Client: The target is an IrrE N-terminal-like domain-containing protein from Weeksellaceae: MKVNTIKIPIYHGELTMILCENWKEVNEKYSMEISDSSDGVVFTPEKEDGYSEYVVAFNRPPKGFVIAHECVHLVNHIFSDRGIRPDIFNDEPQAYLTGFFFQEIEKFLAN

The starting nanobody, numbered sequentially along its chain, is: DVQLQASGGGSVQAGGSLRLSCVASQNILIFYTIGWYRQVPGSQRERVALIQDGIKMYAGSVEGRFTISRDNAKNSIYLQMNNLKPEDSAVYYCRAKSGDAYWGQGTQVTVSS

Co-folded model of the target and the binder:
């Protein structure tokens, strides 16, 4: 499987991006049950030391709408871990971070 | 605040099965990471299984033997524990987390050789 990890700006922590051929490798690595019907997933492996790691994974090159879907989950996990509630009247932090992850995922998939 | 009530612990011979239940005071299944942890005296609580955004994750030591599930209508999560081993003996705690974490009171599981 193809893997790359980047630092998350401002909020800290790391994002690991994964492109695999099927969910078996990811399920075995993280001890998970990802449905074969899933095109993409976001999850947060819990570690004893409290280190913030976020994973976005795809079992085939995703279409843009799948990327966007997973970016929403990713931002929500990051905000939730930090007690940040989205505010529809001040949504630039969510919009910026969503766009950032979309762009980084596209870069990852192109390389 | 979320209130969690865990039950279903007990004593069982190695190779046996138990099913743990955890009932929440409000709907936790859409907005929370929910799961089970266990603790042996003198050790930190360790993750056993959790559900996050519909995805089930397990500790390697219980994979293939334990199954986490949920029932949205009953605001409940469950842990089916099969092929129990003496090293599974611990106090099991359910947890619901969305920013802050909320814990149940624990239920004792004891597995005899």
């Amino acid at each position: 499987m193809k893997v790359n990890t980047i630092k998350i700006p401002i909020y800290h922590g790391e994002l690991t991006m994964i492109l695999c051929e099927n969910w078996k490798e990811v399920n075995e690595k993280y001890s998970m049950e990802i449905s074969d019907s899933s095109d993409g997933v976001v999850f947060t492996p819990e570690k004893e030391d409290g280190y913030s790691e976020y994973v976005v994974a795809f079992n085939r090159p995703p279409k843009g709408f799948v990327i966007a879907h997973e970016c929403v989950h990713l931002v929500n996990h990051i905000f939730s871990d930090r007690g940040i509630r989205p505010d529809i009247f001040n949504d630039e932090p969510q919009a910026y971070l969503t766009g950032f992850f979309f762009q980084e995922i596209e870069k990852f998939l192109a390389n | 605040d979320v209130q969690l009530q865990a039950s279903g612990g007990g004593s069982v011979q190695a190779g046996g099965s138990l099913r743990l239940s955890c009932v929440a005071s409000q709907n936790i299944l859409i907005f929370y990471t929910i799961g089970w942890y266990r603790q042996v005296p003198g050790s930190q609580r360790e993750r056993v299984a959790l559900i996050q955004d519909g995805i089930k994750m397990y500790a390697g030591s219980v994979e293939g033997r334990f199954t986490i599930s949920r029932d949205n209508a009953k605001n409940s999560i469950y842990l089916q524990m099969n092929n129990l081993k003496p090293e599974d003996s611990a106090v099991y705690y359910c947890r619901a987390k969305s920013g802050d974490a909320y814990w149940g009171q624990g239920t004792q599981v004891t597995v005899s050789s």

Consultant: All structures and binding outcomes here are computed predictions, and none has been measured.

Client: With threonine in place of Met57 and leucine in place of Ala59, both in CDR2, does the binder hold on as well as before?

Consultant: No, it is predicted to hold less well. Neither this design nor the start has a reliable pose, so contacts cannot say why.

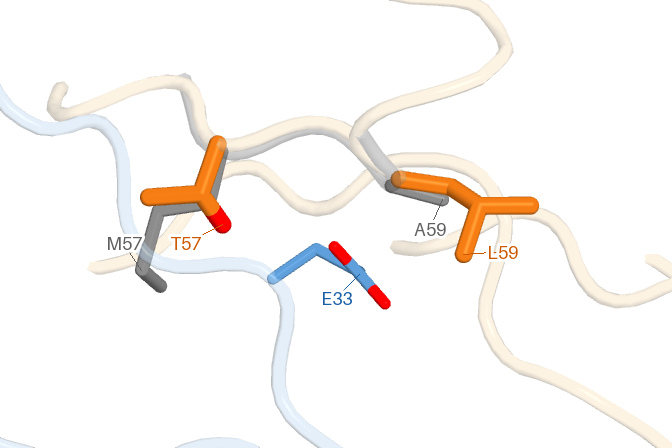
Thr57 and Leu59 near target Glu33, with the old binder overlaid on the new pose; old side chains are gray, new ones orange and target residues blue. Dashes in these pictures mark polar contacts in a single prediction; the description keeps to bonds found in a majority of the models.

Client: Does binding survive glycine in place of Lys56, valine in place of Tyr58 and, in CDR3, serine in place of Gly99?

Consultant: No, predicted binding weakens. Two large CDR2 side chains shrink, but the pose remains too uncertain to blame either.

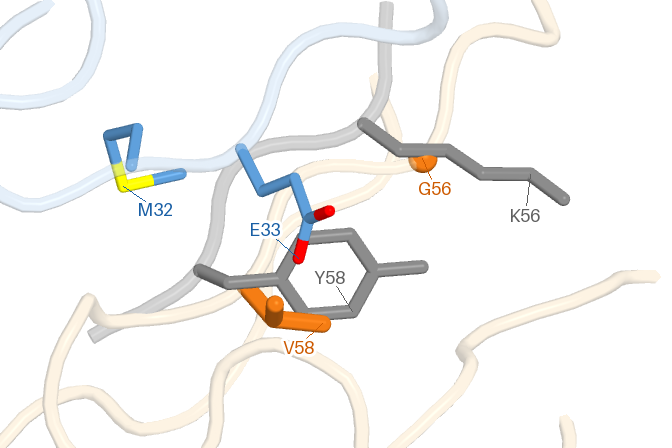
Gly56 and Val58 near target Met32 and Glu33, with the old binder overlaid.

Client: Would valine in place of Met57, asparagine in place of Tyr58 and histidine in place of CDR3's Arg95 disrupt binding?

Consultant: Yes, modelled binding suffers, again without a dependable pose to explain it.

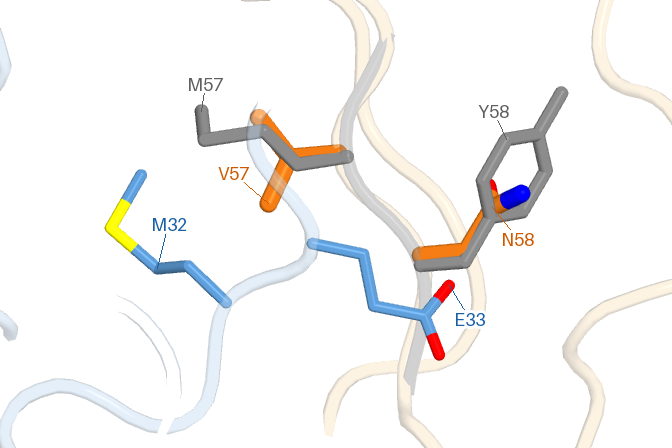
Val57 and Asn58 near target Met32 and Glu33, with the old binder overlaid.

Client: With leucine in place of CDR2's Gln52 and glutamine in place of Arg95, is the complex more or less stable?

Consultant: Less stable, by prediction. A polar amide and a positive charge are removed together, and no trustworthy contacts separate their effects.

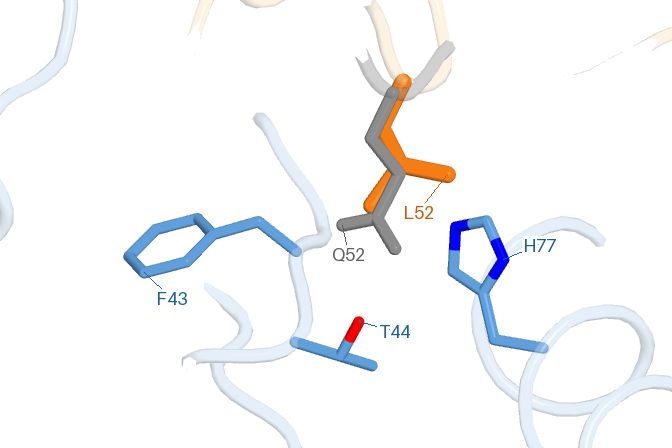
Leucine in place of Gln52, with target Phe43, Thr44 and His77.

Client: With only lysine in place of Gln52, does it hold on as well?

Consultant: No, its predicted hold is weaker. The pose is unresolved, but this single substitution suggests that glutamine suits the position better than a long cation. The start remains the incumbent.

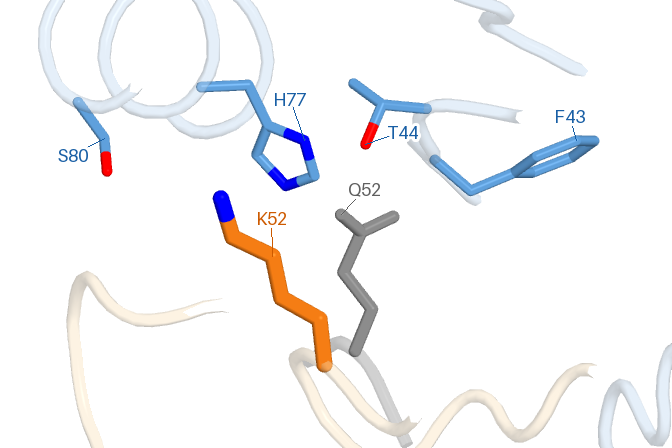
Lysine in place of Gln52, with target Phe43, Thr44, His77 and Ser80.

Client: Does binding survive tyrosine in place of Gly99?

Consultant: Yes, and it is predicted to improve. A credible pose emerges, with Tyr99 against the target's Ile84, Arg85 and Pro86. Glycine has no side chain, whereas a broad ring can cover the nonpolar parts of this loop, which probably anchors CDR3. This becomes the incumbent.

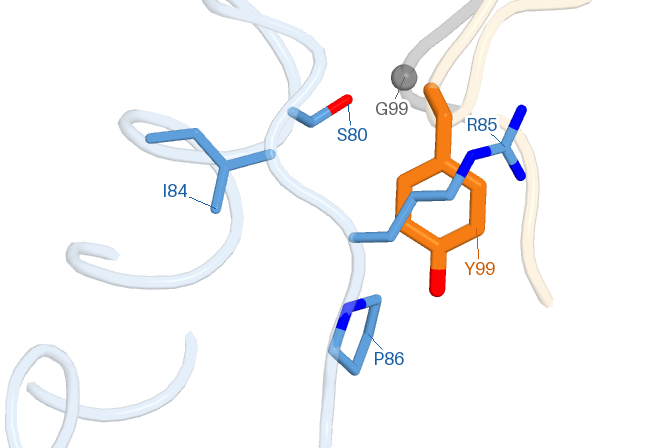
Tyr99 with target Ser80, Ile84, Arg85 and Pro86, with the old binder overlaid.

Client: Would glutamine in place of Tyr58 and glutamate in place of CDR3's Lys97 disrupt binding?

Consultant: Yes, predicted binding falls and the pose becomes uncertain. In the incumbent, Tyr58 pairs backbones with target Ser31, lies against it and Glu33, and hydrogen-bonds to Glu33. Lys97 donates a hydrogen bond to the target's Ser80 backbone, which glutamate cannot ordinarily do. Either loss could matter.

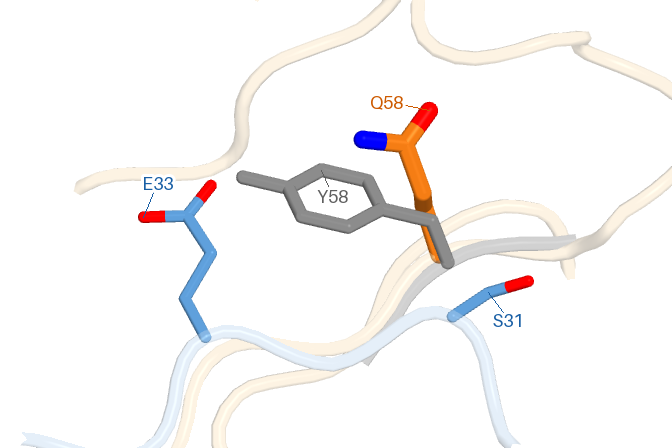
Gln58 with target Ser31 and Glu33, the variant overlaid on the earlier pose.

Client: Does glutamate in place of Tyr99 make the complex more or less stable?

Consultant: Less stable in the prediction, with no clear pose. Glutamate might seem a natural partner for target Arg85, but charge apparently cannot replace the ring's packing.

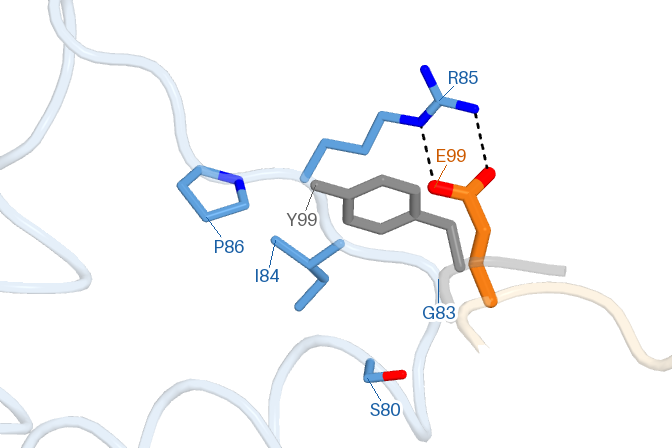
Glutamate in place of Tyr99, with target Ile84, Arg85 and Pro86.

Client: With leucine in place of Met57, arginine in place of Lys97 and glycine in place of Tyr99, does it hold on as well?

Consultant: No, it is predicted to hold far less well, and the pose is no longer reliable. Losing the ring probably contributes. The other substitutions may also disturb Met57's fit against target Met32 and Phe43, or Lys97's hydrogen bond.

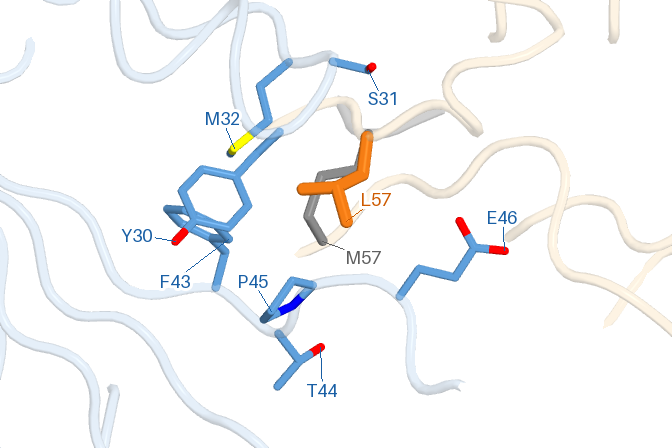
Leucine in place of Met57, with target residues including Met32 and Phe43.

Client: Does binding survive histidine in place of Lys97?

Consultant: Yes, predicted binding is about the same. His97 only grazes target Ser80 and Asp81, giving up lysine's hydrogen bond, and binder Ile55 leaves target Met32. That bond therefore seems dispensable here. The incumbent keeps Lys97.

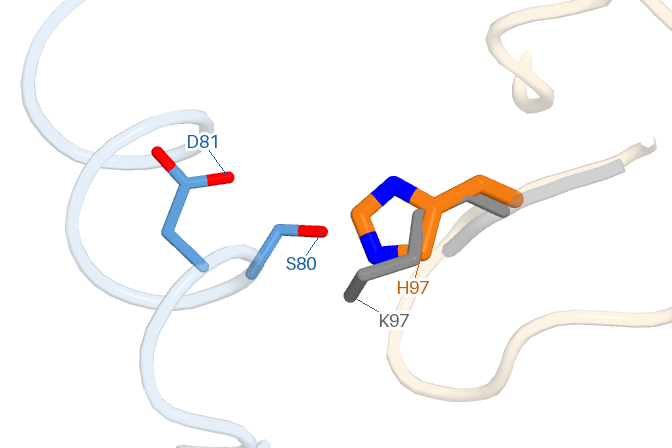
Histidine in place of Lys97, with target Ser80 and Asp81.

Client: Would tryptophan in place of Tyr58 and aspartate in place of CDR3's Ser98 disrupt binding?

Consultant: No, they enhance predicted binding, and both enter the incumbent. Trp58 keeps the backbone pairing with target Ser31 and loses the hydrogen bond to Glu33, but its larger ring also reaches Met32. Asp98 preserves serine's backbone bond to target Ser80. Binder Tyr32 gains packing against target Asn76 and Ser80, while binder Asp53 and Glu63 lose theirs against His73 and Ser31, respectively. Wider aromatic coverage may help, though the substitutions share the credit.

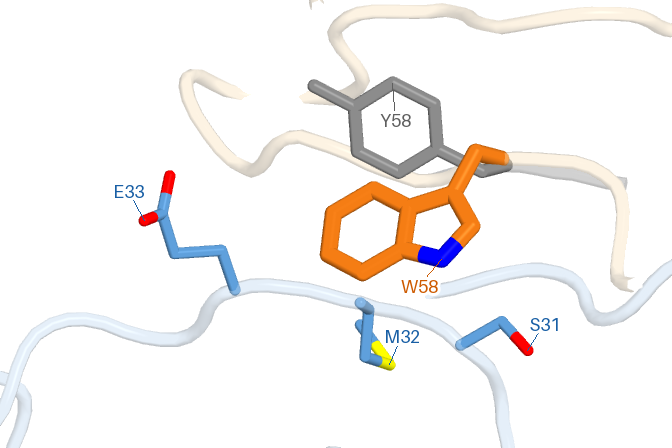
Tryptophan in place of Tyr58, with target Ser31, Met32 and Glu33.

Client: With glutamate in place of Gln52, histidine in place of Asp53 and tyrosine in place of Trp58, is the complex more or less stable?

Consultant: Far less stable, as modelled. Gln52 hydrogen-bonds to the side chain and backbone of target Thr44, whereas Glu52 keeps only its packing against His77. His53 rests on target His73 without aspartate's bond to His77. Tyr58 regains its bond to Glu33 but leaves Met32. Binder Tyr32's packing and Lys97's bond at target Ser80 also disappear, suggesting a widespread loosening.

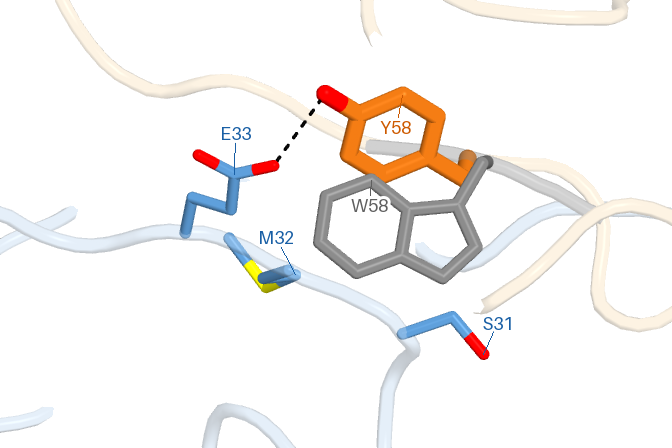
Tyrosine in place of Trp58, with target Ser31, Met32 and Glu33.

Client: With just glutamate in place of Gln52 and tyrosine in place of Trp58, does it hold on as well as the incumbent?

Consultant: No, it is expected to hold less well. Glu52 retains the Thr44 bonds this time, and Asp53 switches its bond from target His77 to His73. The cost may come from the added charge or from Tyr58 missing Met32. The drop is smaller than before, so His53 appears harmful in that combination.

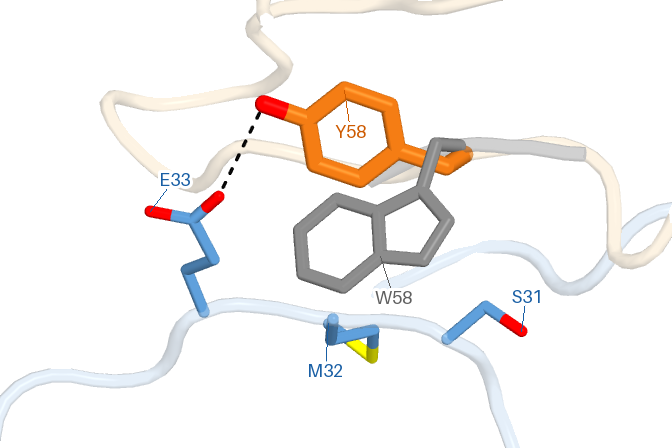
Tyr58 replacing tryptophan, beside target Ser31, Met32 and Glu33.

Client: Does binding survive leucine in place of both Ile55 and Met57, with serine in place of Tyr99?

Consultant: No, predicted binding weakens greatly. Leu55 keeps target Val41 and adds Met32, but Leu57 loses Phe43. Ser99 offers a hydrogen bond to Arg85 where tyrosine covers target Phe79, Ser80 and Ile84 through Pro86. Binder Arg47 and Asp53 lose their bonds to Thr44 and His77, respectively. Lys97 gains a salt bridge to target Asp81, but new polar contacts seem poor compensation for the lost packing.

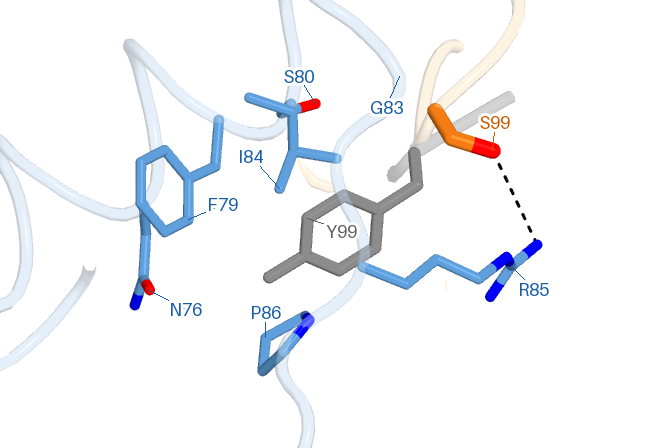
Serine in place of Tyr99, with target Phe79, Ser80, Ile84, Arg85 and Pro86.

Client: Would aspartate in place of Ile55 and phenylalanine in place of Tyr99 disrupt binding?

Consultant: Yes, computed binding declines. Asp55 leaves the target's hydrophobic Val41 for Ile34 and a hydrogen bond to the Ser35 backbone. Phe99 packs only against target Ser80 and Pro86, and Gln52 loses its Thr44 bonds. Tyrosine's hydroxyl may help seat the ring, but the charge at 55 could equally explain the decline.

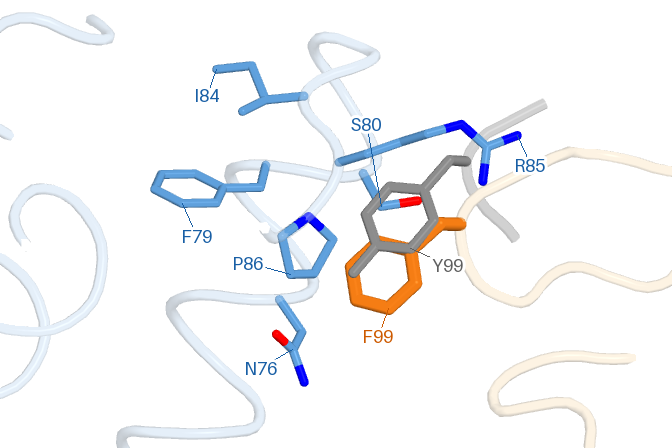
Phenylalanine in place of Tyr99, with target Phe79, Ser80, Ile84, Arg85 and Pro86.

Client: With aspartate in place of Ile30 and leucine in place of Tyr32, both in CDR1, plus histidine in place of Asp53, is the complex more or less stable?

Consultant: More stable, by prediction, so all three join the incumbent. Binder position 30 makes no lasting contact either way. Leu32 only brushes the target, giving up tyrosine's hydrogen bond to Asn76 and its packing there and at Ser80. His53 keeps a hydrogen bond to target His77 and packs against both His73 and His77. Its ring plausibly helps here, though no design isolates it.

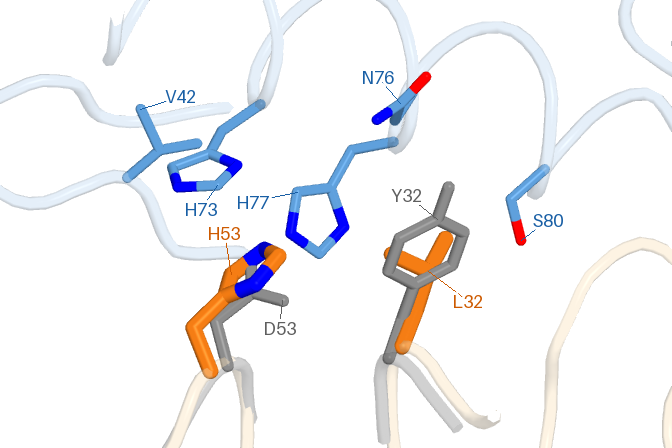
Leu32 and His53 with target His73, Asn76, His77 and Ser80.

Client: Which design is best overall?

Consultant: This last one is predicted to bind far better than the start, with moderate confidence in its interface: DVQLQASGGGSVQAGGSLRLSCVASQNILDFLTIGWYRQVPGSQRERVALIQHGIKMWAGSVEGRFTISRDNAKNSIYLQMNNLKPEDSAVYYCRAKDYDAYWGQGTQVTVSS

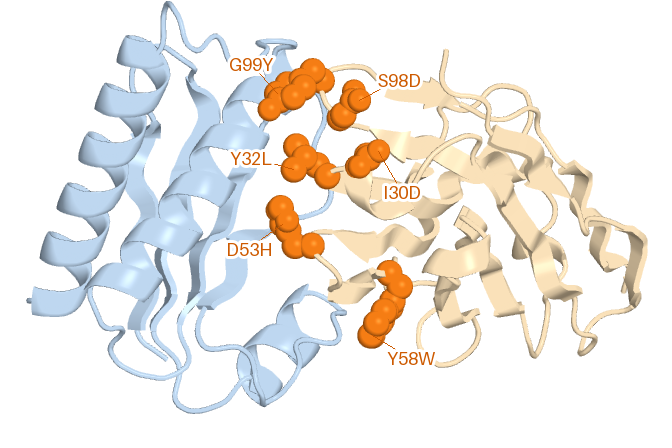
The final complex, with the target pale blue, the binder pale orange and side chains that differ from the start as orange spheres.

Client: What does this target want from a binder?

Consultant: The predictions most clearly favor tyrosine at binder position 99, covering target Phe79, Ser80 and Ile84 through Pro86. Beside it, Lys97 and Asp98 hydrogen-bond to Ser80, although histidine is tolerated at 97, and Asp100 forms a salt bridge with Arg85.

In CDR2, they favor hydrophobic side chains: Ile55 against target Ile34 and Val41, Met57 against Met32 and Phe43, and Trp58 across Ser31 to Glu33. The backbones of binder residues 56 and 58 pair with that same stretch. Polar partners complete the site, with Gln52 at target Thr44, framework Arg47 at Thr44 and Glu46, and framework Glu63 at Ser31. His53 fits against the target's histidines, but its value seems to depend on the accompanying substitutions.

The predictions disfavor glycine or glutamate at 99 and lysine at 52. More tentatively, since these changes come in combinations, avoid serine or phenylalanine at 99, other replacements for Gln52 or Met57, a charge at 55 and smaller side chains at 58.